Engineer: The target is an ASCH domain-containing protein from Enterobacterales. Its site combines exposed strands with neighbouring loops and helices.

Target sequence: MTVDELQQKYPGAPAWGFGDSPHMADELGALVAYGTKRASCSDYHAWRQDGEPVLPGDYHIILNGAGEPLCVIRTHTLRLVKFCDVTEQLAALEGEGDLSLAYWRKEHEAFFTRAGCFSPDMPLMFEEFDLVERC

Starting minibinder, 78 residues: MTMEQRILVRLAMSAMKIKVIQHYIRQIIKENPDGEDKEFLENLIEELSEIKDKLTDAYATLLMLDDGFTTIEELLNN

This is the structural model for those sequences.
């Protein structure tokens, strides 16, 4: 199905890829489509200033690095949590690397540093989602 | 669920309904791009965006007061 066809099936669902590069979009998108990655987080201030911030109940169309649809997810939980307060349990839900908190911290500190917003006490919008369908 | 969580869920669901309404309005514009109603429909999308932004602001404010947590799994299964 094309993005347009998916947006007719899931009205209002935005289409996007995880991460800040086509390579990350491929890698993280595959984890979501396999059911391994069940959560994601963003800088709270970026979430607040987004024209279409995620809210519970929203459907999202996940794209690979080439902009092709991989799957559809639906957000069922949002948590406002500081970076330093992310637990082993929350980190494991993101499904990345060896699922450890140490891996999560290293990768997300690097990510938020590239984005220019990292601090240990930065507020995160931590979302949990279900895989609705694979493309 | 607490009353605060019930309010948060309804704010989120209302914003989602606005996104769906905007989708259908955009489909109408797409099907008749030179129609006389195009400017009116574009203004309606913007007015709906302003309402959606206020709902999101209310959601964010109440979320901070209610320990920063909302889930809709229970409502999705009903």
């Amino acid at each position: 199905m094309t993005v347009d066809e998916l947006q007719q099936k899931y009205p209002g669902a935005p289409a996007w890829g995880f991460g800040d590069s086509p390579h990350m979009a491929d890698e993280l998108g595959a984890l979501v489509a396999y059911g391994t990655k069940r959560a994601s987080c963003s800088d709270y201030h970026a979430w607040r200033q987004d024209g279409e911030p995620v809210l519970p109940g929203d459907y999202h169309i996940i794209l690979n690095g080439a902009g092709e649809p991989l799957c559809v997810i639906r957000t069922h939980t949002l948590r406002l949590v500081k970076f330093c307060d992310v637990t082993e349990q929350l980190a494991a839900l993101e499904g990345e690397g060896d699922l450890s908190l140490a891996y999560w911290r290293k990768e997300h500190e690097a990510f938020f540093t590239r984005a220019g917003c990292f601090s240990p006490d930065m507020p995160l919008m931590f979302e949990e989602f279900d895989l609705v369908e694979r493309c | 669920m607490t009353m605060e969580q019930r309010i948060l869920v309804r704010l989120a669901m209302s914003a989602m309904k606005i996104k769906v309404i905007q989708h259908y309005i955009r489909q109408i514009i797409k099907e008749n791009p030179d129609g006389e109603d195009k400017e009116f429909l574009e203004n309606l999308i913007e007015e709906l965006s302003e309402i959606k932004d206020k709902l999101t602001d209310a959601y964010a404010t109440l979320l901070m007061l209610d320990d920063g947590f909302t889930t809709i799994e229970e409502l999705l299964n009903n």

Analyst: All structures and binding outcomes here are computed predictions, not measurements. Each mutant is built on the best design so far, the reference, and compared with it.

Engineer: Binder H23, in the first helix, rests on target P11. How does H23W affect the favourability of binding?

Analyst: It is predicted to go up, and this mutant becomes the reference. Tryptophan keeps target P11 and adds Q7, Q8 and G12, so its larger ring probably covers this patch more fully.

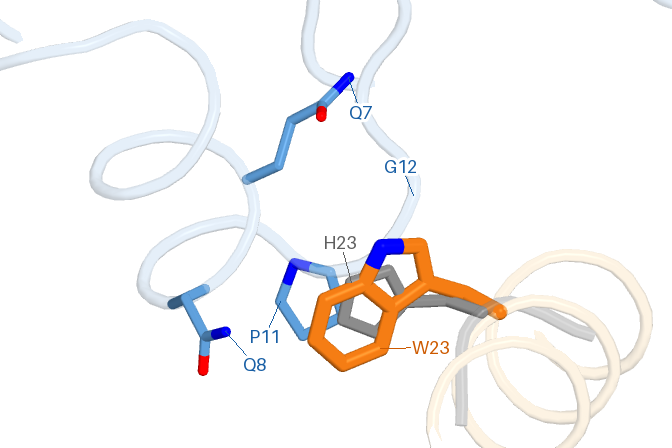
H23W beside target Q7, Q8, P11 and G12, with the old side chain gray, the new orange and target residues blue. Dashes in these pictures mark polar contacts in a single prediction; the description keeps to bonds found in a majority of the models.

Engineer: Binder Y59, in the second helix, lies against target W47, L55, P56 and L78. Does binding rise after Y59N?

Analyst: No, predicted binding falls steeply, so Y59 stays. Asparagine only grazes target W47, and binder L63 loses target M125. Despite new contacts elsewhere, a small polar group probably leaves this hydrophobic patch underfilled.

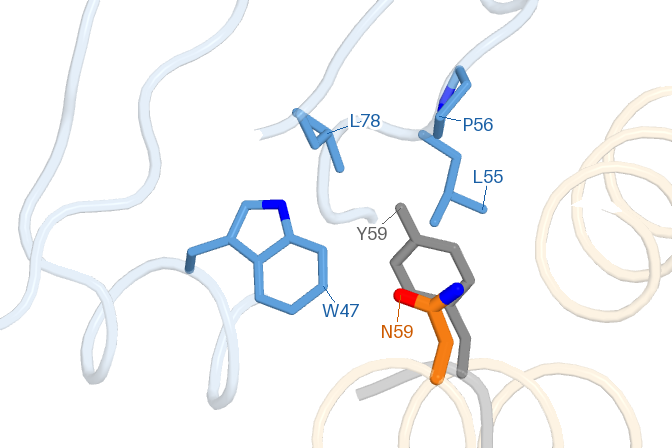
Y59N with target W47, L55, P56 and L78.

Engineer: One turn along, binder L63 touches target M125. After L63F, does binding go down?

Analyst: No, it goes up in the prediction, and F63 is kept. Phenylalanine reaches target L78, R79 and L80 as well as M125, suggesting that the ring fills space leucine leaves open.

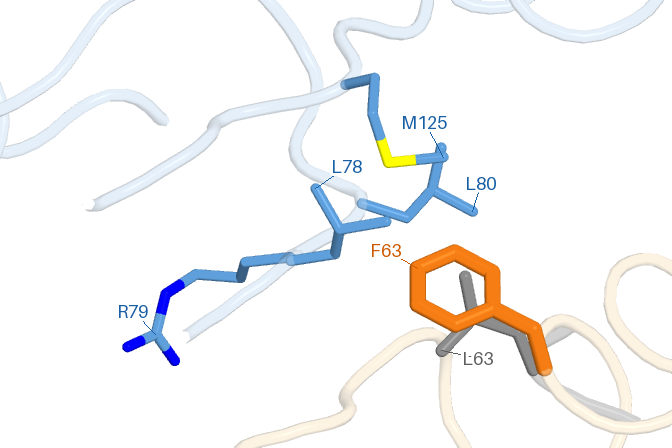
L63F with target L78, R79, L80 and M125.

Engineer: Binder A15, in the first helix, grazes target L55, while E73, in the third, leans on target H76. Do A15R and E73K together sacrifice binding strength?

Analyst: No, predicted strength improves, and both join the reference. Arginine lies against target L55, hydrogen-bonds to the P53 backbone and forms a salt bridge with D58. Binder K73 keeps target H76, and binder K19 gains a bridge to target E52. Positive charge plausibly suits that acidic pair, though neither replacement is isolated.

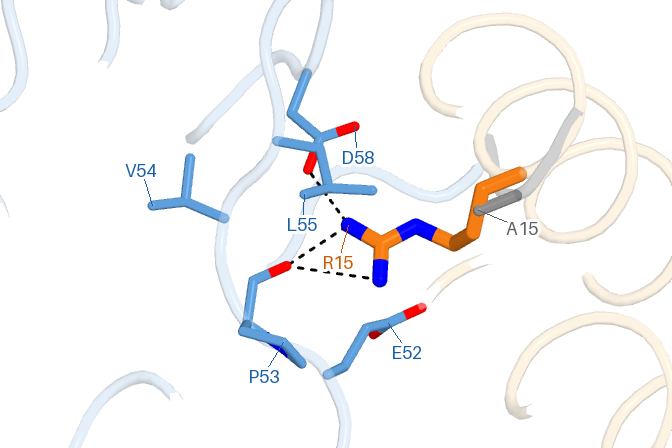
A15R with target E52, P53, V54, L55 and D58.

Engineer: Binder R15 holds those contacts. In the second helix, K52 pairs with target E52, and M64 touches target Y44 and L80. Is binding gained or reduced with R15M, K52D and M64Q?

Analyst: Greatly reduced, by prediction, so the reference stands. M15 keeps only target L55, D52 has no stable partner, and Q64 hydrogen-bonds to target Y44 and R48. Binder K19 also loses target E52. The broken salt bridges are a likely cause.

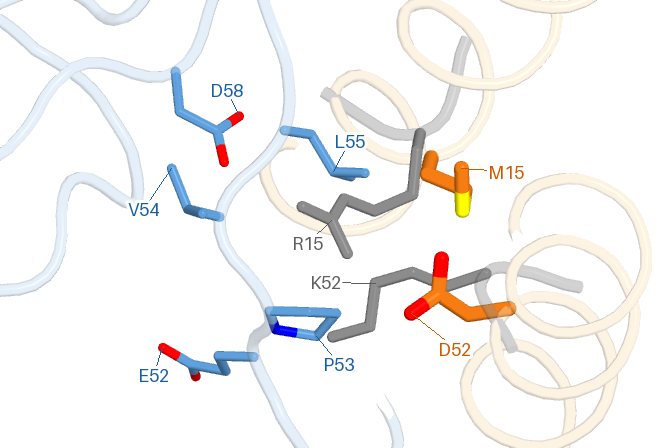
R15M and K52D with target E52, P53, V54, L55 and D58.

Engineer: Binder loop residue I72 sits against target P56 and H76, sharing a backbone hydrogen bond with the latter. How is favourability affected by I72H combined with R15S, at the arginine bridging to target D58?

Analyst: Computed favourability goes down, and neither is kept. Serine merely brushes target L55, and histidine hardly reaches target H76. Either set of lost contacts could be responsible.

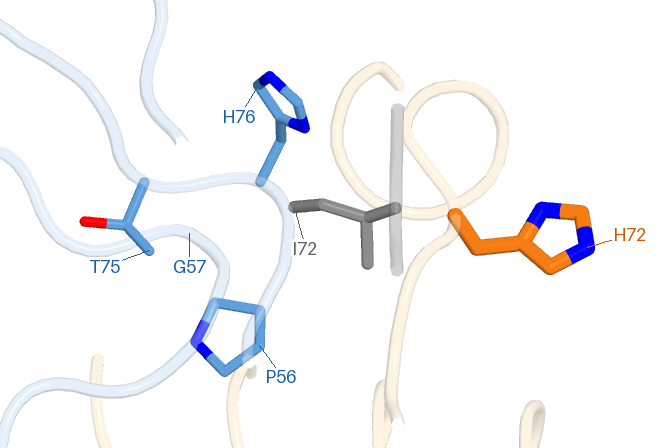
I72H with target P56, G57, T75 and H76.

Engineer: Binder M64 touches target Y44 and L80. Determine whether binding rises after M64E.

Analyst: No, predicted binding stays flat, and M64 remains. Glutamate contacts and hydrogen-bonds to target Y44 and bridges to R48, but leaves L80. The polar gains may just offset the lost packing and the cost of shedding water.

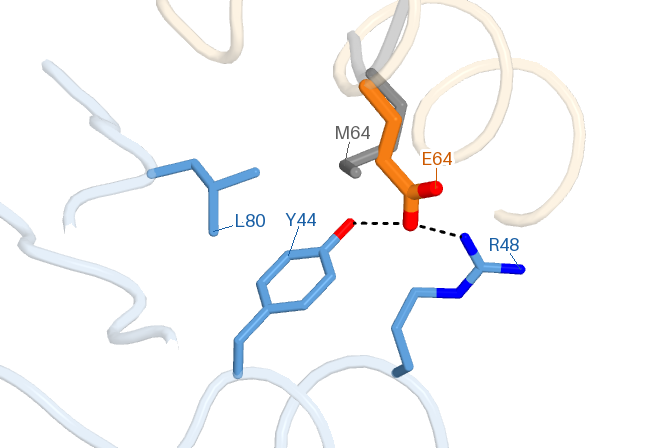
M64E with target Y44, R48 and L80.

Engineer: Binder K19, in the first helix, pairs with target E52 and D58, and D57, in the second, with target R48. After K19R and D57E, does binding go down?

Analyst: No, it is predicted to stay level, so neither is adopted. The salt bridges persist, and arginine also touches target G12 and P14. Charge seems to matter more here than side-chain shape.

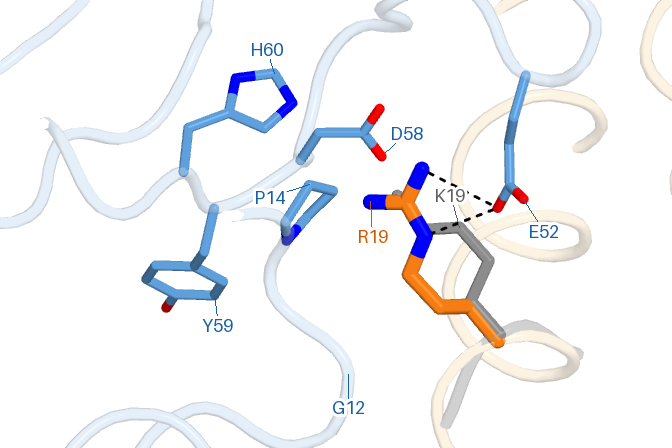
K19R with target G12, P14, E52 and D58.

Engineer: T71, on the binder's strand, touches target T77 and hydrogen-bonds to it and to the H76 backbone. Does T71D sacrifice strength?

Analyst: No, modelled strength is preserved, though T71 stays. Aspartate retains only the hydrogen bond to target T77, so the other contacts may contribute little.

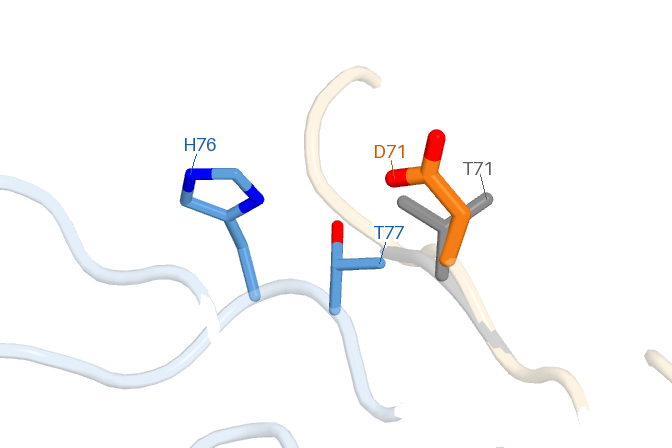
T71D with target H76 and T77.

Engineer: Binder Y24, in the first helix, now just skims target P11. Is binding gained or reduced with Y24V?

Analyst: Neither, as predicted binding is about the same, and the reference holds. Valine makes no lasting contact, but there is apparently little to lose.

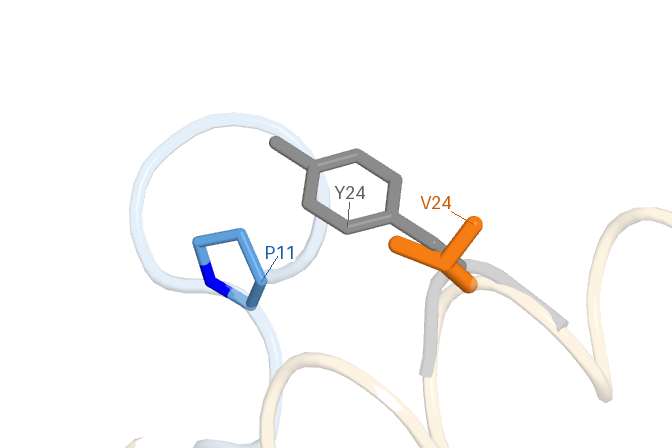
Y24V with target P11.

Engineer: Binder K73 leans on target H76. How does K73Q affect favourability?

Analyst: It is essentially unaffected in the prediction, and K73 stays. Glutamine touches the same histidine, so positive charge seems dispensable here. That hints at R15 as the source of the earlier joint gain, although removing binder E73 could also have helped.

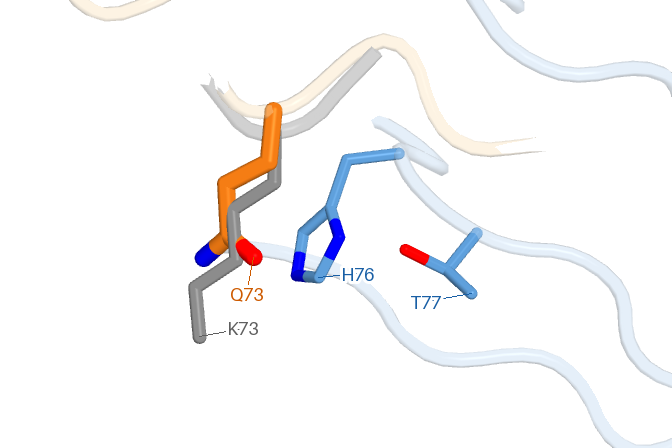
K73Q with target H76 and T77.

Engineer: Binder K19 bridges to target E52 and D58, Y59 fills the hydrophobic patch, and K73 meets target H76. Does binding rise after K19T, Y59V and K73Y?

Analyst: No, predicted binding falls sharply, and all are discarded. T19 touches target G12 and hydrogen-bonds to E52 but forms no salt bridges. V59 keeps only target L55, while Y73 still meets target H76. The drop echoes Y59N, though lost charge may contribute too.

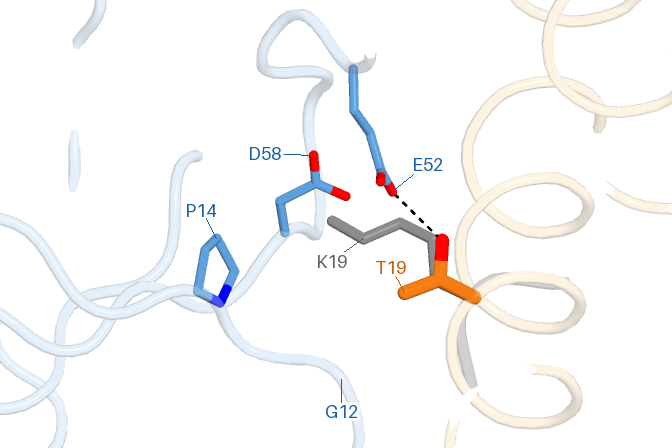
K19T with target G12, P14, E52 and D58.

Engineer: Binder Y24 skims target P11, D57 pairs with target R48, and loop residue G68 bonds backbone to backbone with target L80. After Y24N, D57E and G68Y, does binding go down?

Analyst: Yes, it is predicted to, so the reference stands. N24 has no stable contact, E57 keeps the bridge, and Y68 keeps the backbone bond while adding packing against target L80. These contacts don't explain the decline. The loop may need glycine's flexibility, but that replacement isn't isolated.

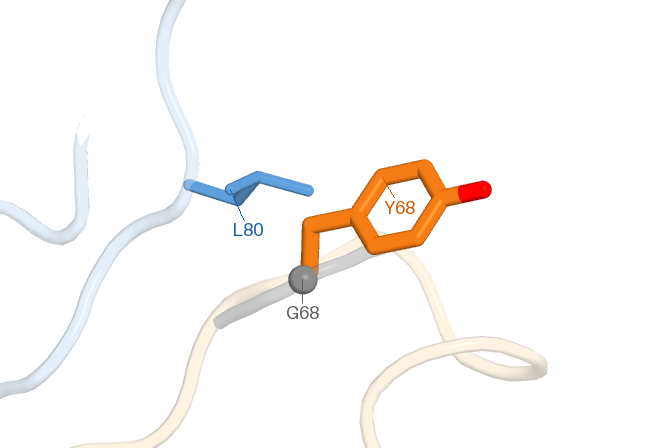
G68Y with target L80.

Engineer: Binder R15 and K19 both bridge to target D58, and K19 to target E52 too. Do R15V and K19A sacrifice strength?

Analyst: Yes, predicted strength is lost, and neither is kept. Valine retains target L55, and alanine only brushes target G12. Nonpolar contact apparently cannot stand in for the charged network.

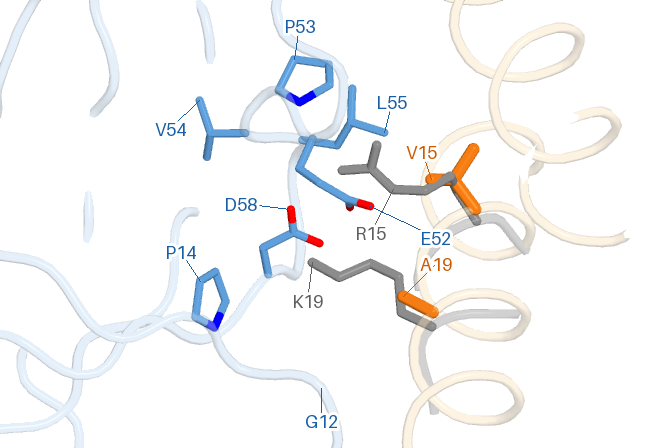
R15V and K19A with target G12, E52, P53, L55 and D58.

Engineer: Binder N77, in the third helix, scarcely reaches target D130. Is binding gained or reduced with N77M?

Analyst: Neither, by prediction, so N77 remains. Methionine finds no steady partner, which suggests a peripheral position.

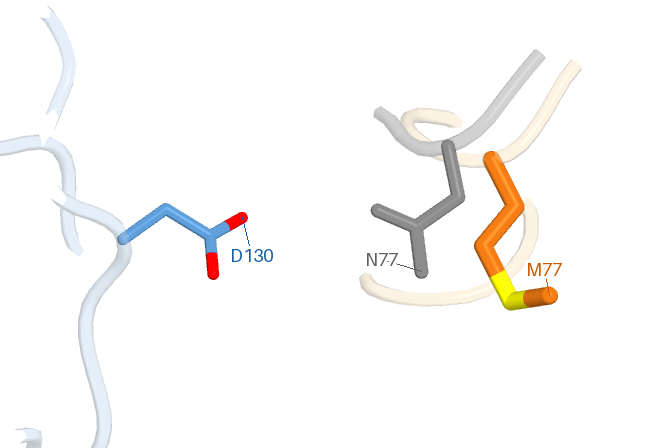
N77M with target D130.

Engineer: Next door, binder L76 rests on target R74 and H76. How does L76Y affect favourability?

Analyst: Computed favourability is about the same, and L76 stays. Tyrosine trades that packing for a hydrogen bond to target R74, perhaps an even exchange.

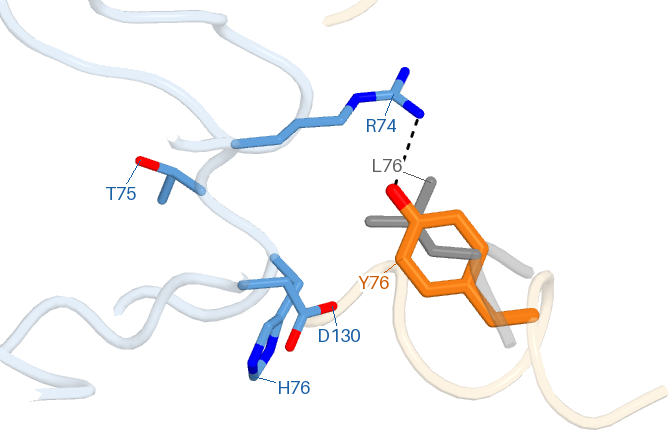
L76Y with target R74, T75, H76 and D130.

Engineer: Binder W23 covers target Q7, Q8, P11 and G12. On the binder's strand, F69 touches target T77 and R79, while T70 touches target P56 and pairs backbones with L78. Determine whether binding rises after W23Y, F69Q and T70Q.

Analyst: Yes, predicted binding rises, making this the reference. Y23 keeps all but target G12, Q69 touches and hydrogen-bonds to target R79, and Q70 keeps only the backbone bond. Binder K19 gains target G12, while Y59 loses target W47 and F63 loses target L80. The new hydrogen bond may help, but the contacts are mixed and no single replacement can take the credit.

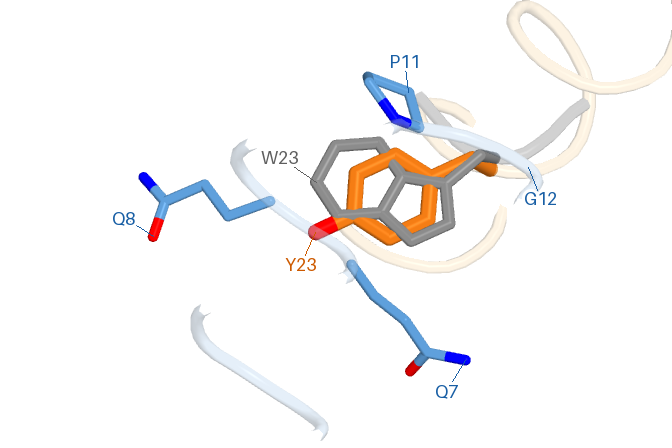
W23Y with target Q7, Q8, P11 and G12.

Engineer: Which design is best overall?

Analyst: This last reference, predicted to bind far better than the start. It carries A15R, H23Y, L63F, F69Q, T70Q and E73K.

Final sequence: MTMEQRILVRLAMSRMKIKVIQYYIRQIIKENPDGEDKEFLENLIEELSEIKDKLTDAYATLFMLDDGQQTIKELLNN

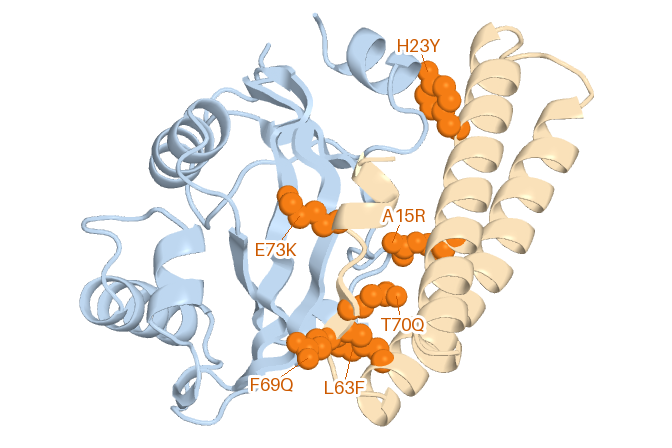
The final complex, with the target pale blue, the binder pale orange and side chains that differ from the start as orange spheres.

Engineer: What does this target want from a binder?

Analyst: The predictions favour large aromatics at three binder positions: 59 against target L55 and P56, 63 against target L78 and M125, and 23 over target Q7, Q8 and P11. They favour positive side chains at binder 15, 19 and 52, facing target E52 and D58, although that evidence comes from combined replacements. An acid at binder 57 pairs with target R48.

Binder 68, 70 and 72 pair backbones with target L80, L78 and H76. The best design has glycine at 68, isoleucine at 72, and a glutamine at 69 bonding to target R79. Binder 24, 64, 71, 73, 76 and 77 each tolerate the single replacement tried.

The predictions argue against shrinking binder Y59 or stripping the positive cluster and, less certainly, against histidine at 72 or bulk at 68.